# Nanobody variants against a helix-turn-helix domain-containing protein

Target, a helix-turn-helix domain-containing protein from Aeromicrobium: MTAPKPRNPDAITLAEAAQLLGLSQIRVTRLRREGLLTRLDGYPSYSRSDVQAFIDNPWINGRQAALVLGVSHNRVCQLAQDEKIPVHQTASGHRVYRLQQLQVVANARRVRLRGERI

Starting nanobody (VHH), numbered sequentially along the chain: QVQLVESGGGLVQPGGSLRLSCAASGSNFRINFYGWYRQAPGKQRELVAHILSDGSTDYADSVKGRFTISRDNAKNTVYLQMNSLKPEDTAVYYCNEIHFNLDVDFDDPNAFYYSWGQGTQVTVSS

Here is the predicted structure of the unmutated complex.
């Protein structure tokens, strides 16, 4: 059965997006609801390129950001509040960070990932 | 889930070279951070080198200019090239991964996991 409209070669299903990300379908839906993945009009409704961009450069939380920047979690909060680092707010108002943008900041500040105190 | 398999250790004379490899079996290799640590008998484990997802590197002072960390995203493998080896470099070398959890809640304190390999012995005999 072929679809009556032109196929979007970038469109993938929720199940396919979940498999690529290694996440449950519920978690993928939450990422979309939070504005961290794009929902396409029609079916299939996820973008393969958008999912791949997320895999290559994920949104990370403040605790992960602290590790990337080599500072405390409280310091990340201060830097984000003062707009000294790039920060994004999810649809529900939580702070998230783009990994590669933070790595650029970390390199510019010469902040190093410290050898984790195991 | 994630397995780190080190290889390339062995016995080498002072001034020699070895190349360690660390094959990572998990997903999302590209975003994770990797490092090499070493532990000599009776000593604490110490950092040797880190490599970030953007390729940026950092080294312990004792190995700068002699060791090079690198990563091959196509093979999900991290390397440590060790040149000009000294008896003081004798240790078990461990690969480390800091795995970023993509399924994060924004208040989640468990936003990353550390993984360790079993280690590979490097012996530099005089």
């Amino acid at each position: 059965m072929t679809a009556p409209k032109p196929r979007n070669p970038d469109a993938i299903t929720l199940a396919e997006a979940a498999q690529l990300l290694g996440l449950s379908q519920i978690r993928v839906t939450r990422l979309r609801r939070e504005g961290l993945l794009t929902r396409l009009d029609g079916y299939p409704s996820y973008s393969r390129s958008d999912v791949q961009a997320f895999i290559d450069n994920p949104w990370i939380n403040g605790r992960q950001a602290a590790l990337v920047l080599g500072v405390s979690h409280n310091r990340v909060c201060q830097l984000a509040q003062d707009e000294k680092i790039p920060v994004h707010q999810t649809a529900s108002g939580h702070r998230v960070y783009r990994l590669q943008q933070l790595q650029v900041v970390a390199n510019a500040r010469r902040v190093r990932l410290r050898g984790e105190r195991i | 889930q994630v397995q780190l398999v080190e290889s390339g250790g062995g016995l080498v004379q002072p001034g020699g070279s070895l190349r360690l490899s660390c094959a990572a079996s998990g997903s999302n290799f590209r975003i994770n951070f990797y490092g090499w640590y070493r532990q000599a008998p009776g000593k604490q484990r110490e950092l040797v080198a880190h490599i970030l997802s953007d390729g940026s590197t950092d080294y312990a002072d004792s190995v700068k200019g002699r060791f090079t960390i690198s990563r091959d995203n196509a093979k999900n493998t991290v390397y440590l090239q060790m040149n000009s080896l000294k008896p003081e470099d004798t240790a078990v070398y461990y690969c480390n991964e800091i795995h970023f959890n993509l399924d994060v809640d924004f208040d989640d304190p468990n936003a990353f996991y550390y993984s360790w390999g079993q280690g590979t012995q490097v012996t530099v005999s005089s």

All structures and all effects on binding are computed rather than measured.

## F33D

This change replaces an aromatic residue in the binder's CDR1 with a short acidic one. The starting design, which serves as the first reference, cannot be placed reliably on the target, so F33 has no assignable contacts. F33D is predicted to make the nanobody bind the target worse and is dropped. The variant's placement is also uncertain, so contacts cannot explain the result.

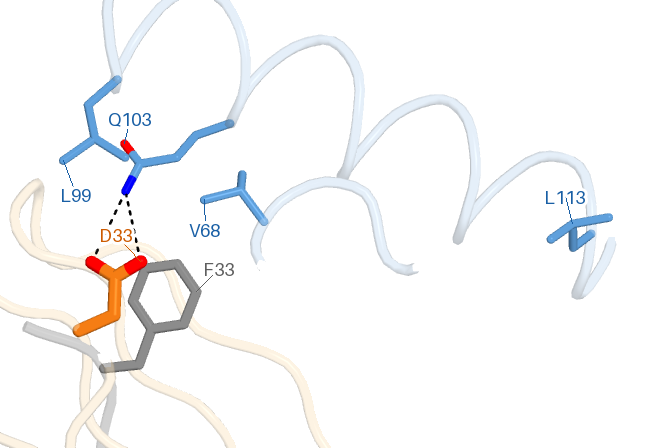
Binder change F33D, with the old side chain in gray, the new one in orange and target V68, L99, Q103 and L113 in blue. Here and below, any dashes link polar atoms that lie close in one sampled model; only those that persist from model to model count as bonds in the text.

## A111W

Binder A111, in CDR3 and without established partners, becomes a bulky tryptophan. Against the reference, the A111W variant loses on predicted affinity and is set aside. No dependable binding mode emerges, which leaves the cause open.

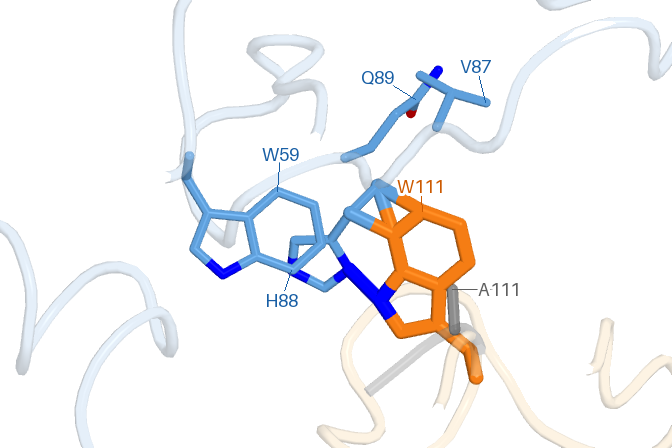
A111W with target W59, V87, H88 and Q89, the old binder superimposed on the new pose.

## H50Y/F100R

This variant places a tyrosine in CDR2 and a positive charge in CDR3. Neither H50 nor F100 of the binder has defined contacts in the reference. Once H50Y/F100R is introduced, the nanobody is expected to be a weaker binder, and neither change is kept. The complex remains uncertain, and the two effects cannot be separated.

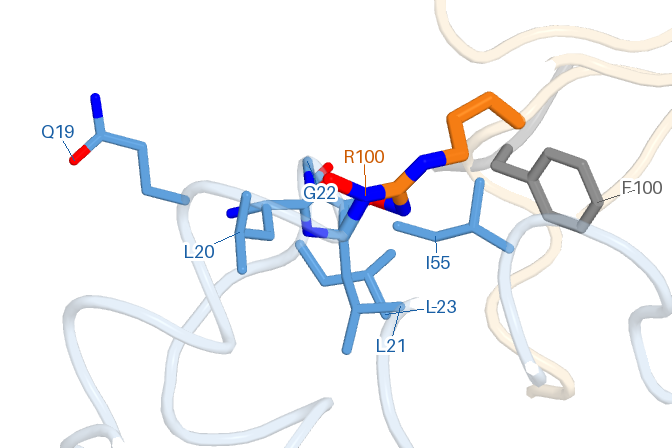
F100R with target Q19, L20, L21, G22, L23 and I55, the old binder superimposed on the new pose.

## D108S/Y114W

These CDR3 changes remove a negative charge and enlarge an aromatic ring, at binder positions whose partners are unknown. With D108S/Y114W in the binder, predicted affinity for the target falls. There is no trustworthy structure from which to infer a reason, and the starting design remains the reference.

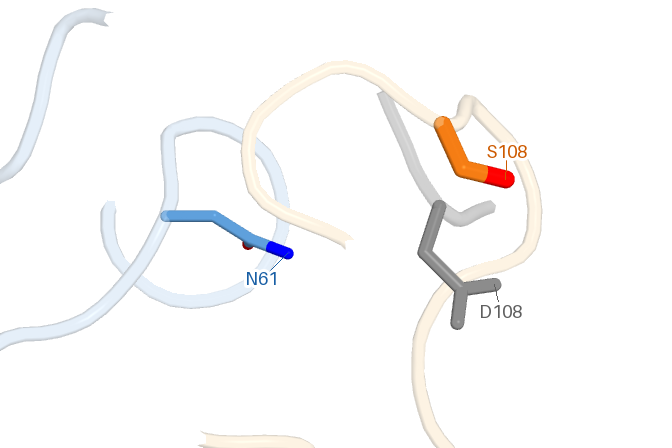
D108S with target N61.

## A111S

This change adds a hydroxyl to binder A111 in CDR3, whose contacts are undefined in the reference. The prediction classes A111S as affinity-enhancing, and the variant becomes the reference.

The nanobody now adopts a well-defined pose. Its S111 hydrogen-bonds to target N61, rests against target Q64 and forms a backbone hydrogen bond with that glutamine. A small polar side chain probably helps anchor the loop here, since it supplies a hydroxyl that alanine lacks without the bulk of tryptophan.

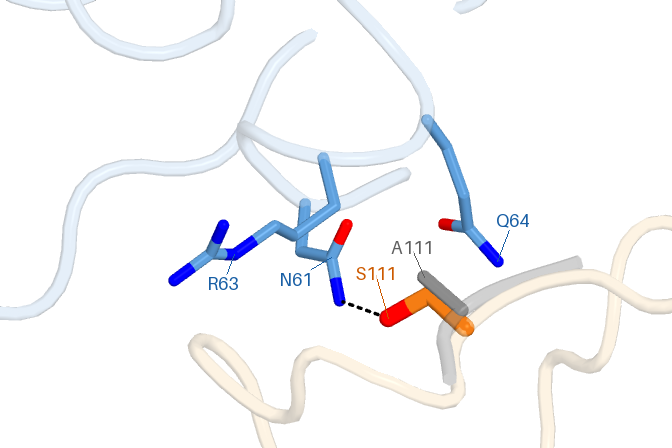
A111S with target N61, R63 and Q64.

## F106M/D108A

In CDR3, binder F106 lies against target R30, E34, L36, T90, H94 and V96 and makes a backbone hydrogen bond to target N61. Binder D108 only grazes target N61 and R63. F106M/D108A makes the nanobody bind far worse in the prediction and is discarded.

The pose becomes uncertain again. Losing the phenylalanine ring is the likelier cause, because a flexible methionine would not present the same broad, flat surface, but neither change is tested alone.

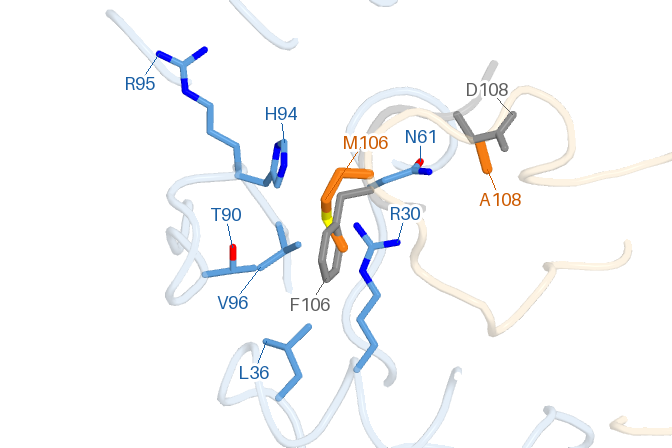
F106M/D108A with target R30, L36, N61, T90, H94, R95 and V96.

## S56Y

Binder S56, in CDR2, makes only marginal contact with target N107 and R110. Against the reference, the S56Y variant wins on predicted affinity by a wide margin and is carried forward, along with A111S.

The tyrosine lies against target R110 and hydrogen-bonds to target R114. Aromatic rings pair well with the flat, charged end of arginine, so the gain plausibly comes from covering a surface that serine hardly reaches.

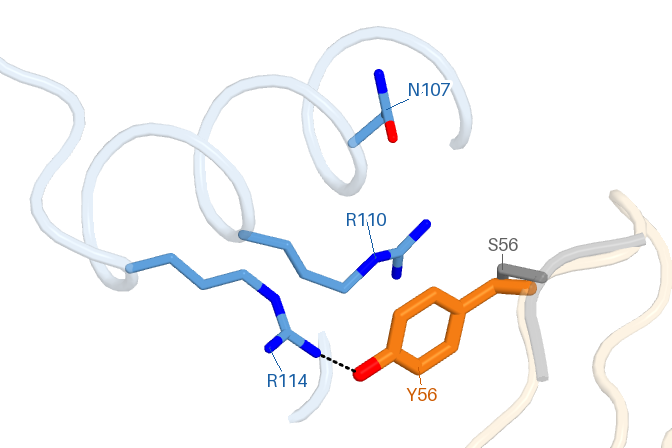
S56Y with target N107, R110 and R114.

## S111L

In the reference, binder S111 hydrogen-bonds to target N61, sits against target R63 and Q64, and has a backbone hydrogen bond to the latter. Once S111L is introduced, the nanobody is modelled as a far weaker binder, so serine stays.

Leucine finds no consistent partner, and the pose shifts. Binder I98, F100 and Y113 pick up target L67, I60 and R63, respectively, while binder I31, Y56 and F100 lose target L99, R114 and L67. Taken with the alanine and tryptophan results, this suggests that the site needs a small side chain able to hydrogen-bond.

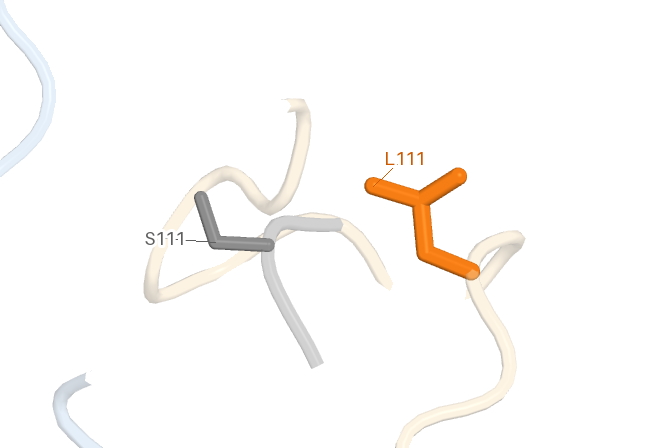
S111L, the old binder superimposed on the new pose, with no target residue near enough to be drawn.

## D103F

Binder D103, in CDR3, contacts target L23 and R27 and hydrogen-bonds to both the backbone and the side chain of target S24. With D103F in the binder, computed affinity falls sharply, and the change is rejected.

The phenylalanine instead meets target R30 and L31, with a backbone hydrogen bond to target R27. Binder L102 gains contact with target L21 and F54, but binder L102 and V104 lose their backbone bonds to target R27, and binder F33 leaves target L67. The new nonpolar contacts apparently cannot repay the loss of the polar network around target S24.

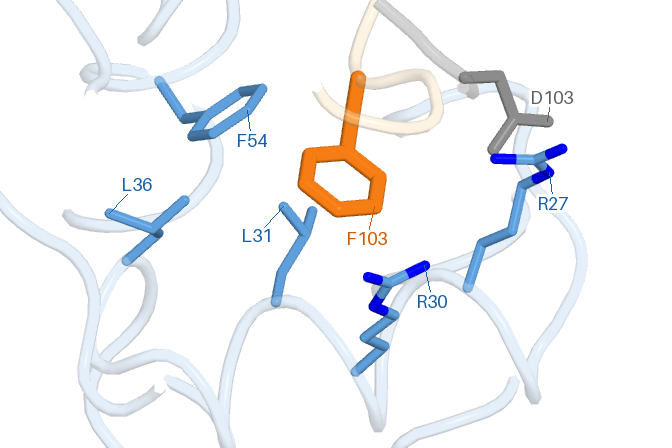
D103F with target R27, R30, L31, L36 and F54, the old binder superimposed on the new pose.

## D103N/V104A

Here binder D103, the partner of target L23, S24 and R27, becomes a neutral amide. Its neighbour V104, which engages target R27 only through a backbone hydrogen bond, is shortened. D103N/V104A is predicted to be affinity-enhancing, and both changes enter the reference.

Binder N103 keeps the hydrogen bonds to target S24 and the contact with L23, though it no longer lies against R27. Binder A104 preserves the backbone bond. Elsewhere, binder Y56 loses its hydrogen bond to target R114, which therefore seems dispensable. The retained bonds may be why the pair is tolerated, but the contacts do not explain the gain, and neither change can be credited alone.

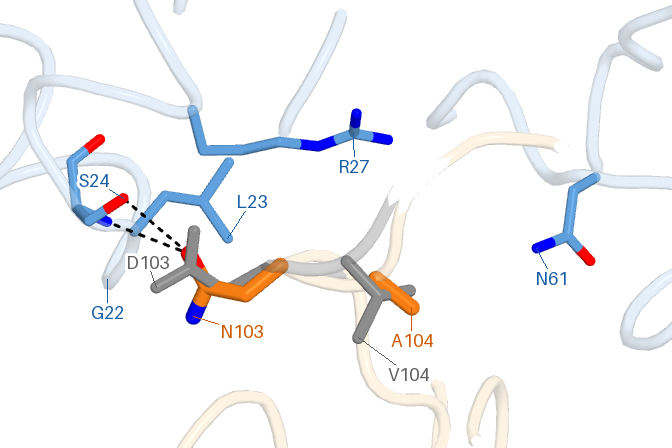
D103N/V104A with target G22, L23, S24, R27 and N61.

## L52K

Binder L52, in CDR2, just brushes target R110. L52K is predicted to leave binding about the same, and leucine is retained.

The lysine hydrogen-bonds to the backbone of target L67 and V68 but also brings its positive charge near target R110. The new bonds and the repulsion may roughly cancel.

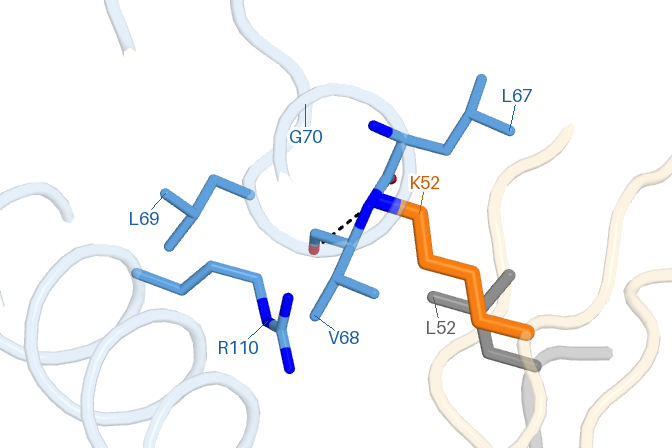
L52K with target L67, V68, L69, G70 and R110.

## Y56E

Binder Y56, which rests on target R110, is exchanged for an acidic residue. Against the reference, the Y56E variant loses on modelled affinity and is not adopted.

Glutamate maintains contact with target R110 and adds a salt bridge to it. An exposed ion pair often yields little, because both partners give up favorable interactions with water. As tyrosine outperforms both serine and glutamate, its broad ring is probably what matters.

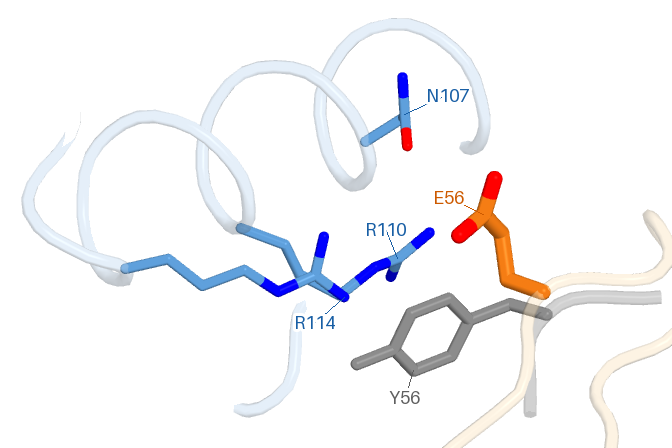
Y56E with target N107, R110 and R114.

## L102P

Binder L102, in CDR3, leans on target P58 and forms a backbone hydrogen bond with target R27. Once L102P is introduced, the nanobody is expected to be a much weaker binder, and the reference stands.

Proline loses both interactions and only skims target G22 and L23. Its compact ring lacks the reach of leucine and restricts the backbone, which may prevent the loop from taking the required shape.

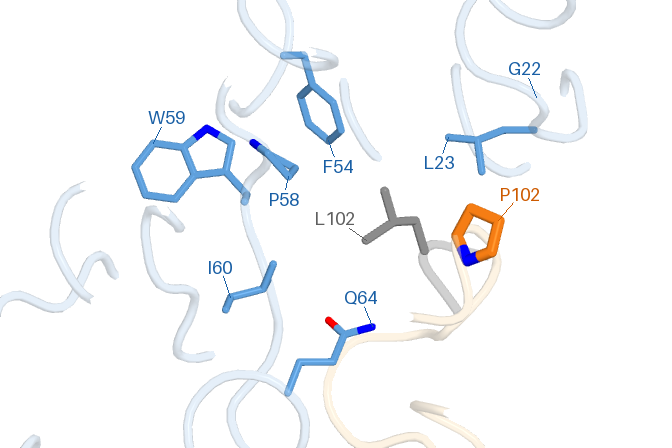
L102P with target G22, L23, F54, P58, W59, I60 and Q64.

## D54L

In CDR2, binder D54 contacts target Q103 and forms a salt bridge with target R110. With D54L in the binder, predicted affinity holds roughly level, and the change is not carried forward.

Leucine lies against target Q100 and Q103, with a backbone hydrogen bond to the latter. Binder F33 trades target L67 for L99 and Q103, binder L52 gains target Q103, and binder Y56 parts from target R110. The added packing seems to offset the lost interactions.

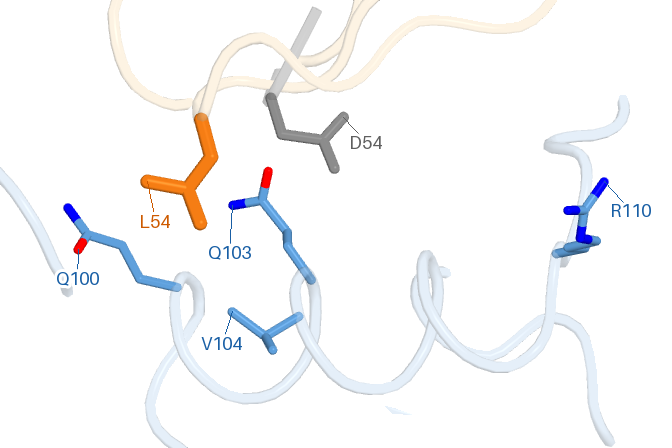
D54L with target Q100, Q103, V104 and R110.

## S53L/D107E

Binder S53, in CDR2, hydrogen-bonds to target Q103, while binder D107, in CDR3, has only slight contact with target R63. The prediction classes S53L/D107E as strongly affinity-reducing, and the pair is dropped.

Binder L53 touches target Q103 without the hydrogen bond, and binder D54 loses its contact with that residue. Binder E107 stays at the fringe of target R63 and H94. Binder F100 gains target I60 and binder F112 gains target R63 and Q64, evidently without compensating. The missing serine hydroxyl is a plausible cause, although its effect is not isolated.

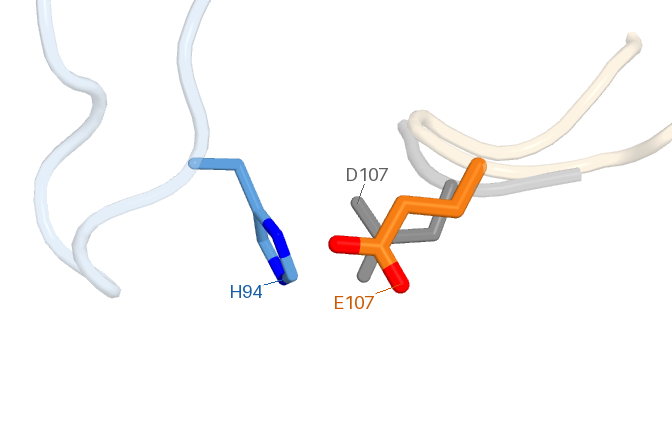
D107E with target H94.

## L102Y

This change puts a larger, aromatic residue at binder L102, which contacts target P58 and has a backbone bond to target R27. L102Y is computed to make the nanobody bind far worse, so leucine remains.

Tyrosine makes only glancing contact with target L23, R27, P58, W59 and I60, and the backbone bond disappears. Binder F100 and F112 gain target I60 and R63, respectively, but binder I31 leaves target L99 and binder D54 loses its salt bridge to target R110. With proline also disfavored, the site appears to suit a medium-sized aliphatic side chain that leaves the backbone free to bond.

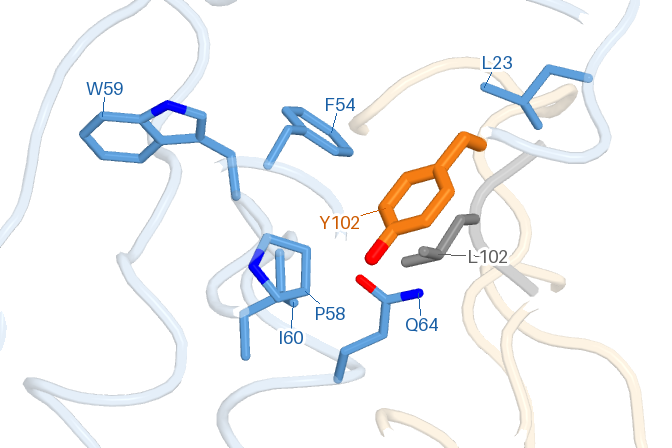
L102Y with target L23, F54, P58, W59, I60 and Q64.

## S56Y/D103N/V104A/A111S

The best design overall combines these four changes. It is predicted to bind far better than the starting nanobody, and its interface is modelled with confidence.

Final sequence: QVQLVESGGGLVQPGGSLRLSCAASGSNFRINFYGWYRQAPGKQRELVAHILSDGYTDYADSVKGRFTISRDNAKNTVYLQMNSLKPEDTAVYYCNEIHFNLNADFDDPNSFYYSWGQGTQVTVSS

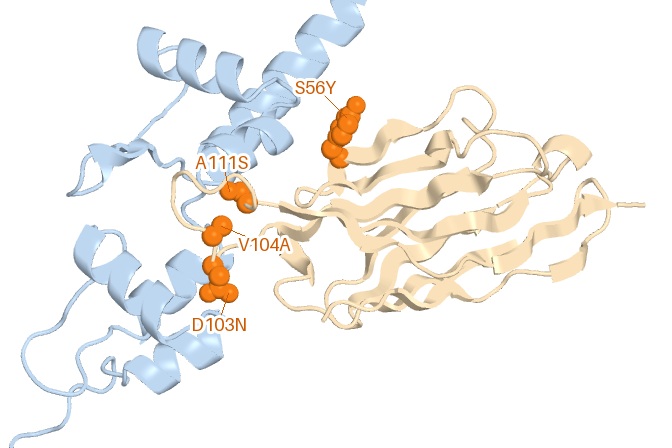
The whole final complex, with the target in pale blue, the binder in pale orange and the side chains that differ from the start as orange spheres.

The predictions favor a binder whose CDR3 carries most of the interface through a mix of polar and nonpolar contacts. On the polar side, they favor a small hydroxyl-bearing residue at binder position 111 for target N61 and Q64, and a compact hydrogen-bonding residue at 103 for target S24. Binder positions 102 and 104 make backbone bonds to target R27, and binder D105, which is never varied, forms salt bridges with target R27 and R30. On the nonpolar side, leucine at binder position 102 suits target P58, and the ring of binder F106 spans target R30, E34, T90, H94 and V96. Binder F33, F100 and F112 cover the patch around target L67 and V68, while binder I31 meets target P58 and L99.

In CDR2, the predictions favor an aromatic residue at binder position 56 against target R110, and probably a small hydrogen-bonding residue at 53 for target Q103. Binder positions 52 and 54 each accept a change of charge with little predicted effect. The changes to avoid are bulky hydrophobic residues at binder positions 103 and 111, proline or tyrosine at 102, glutamate at 56 and, on less direct evidence, loss of the rings at 33, 100 and 106.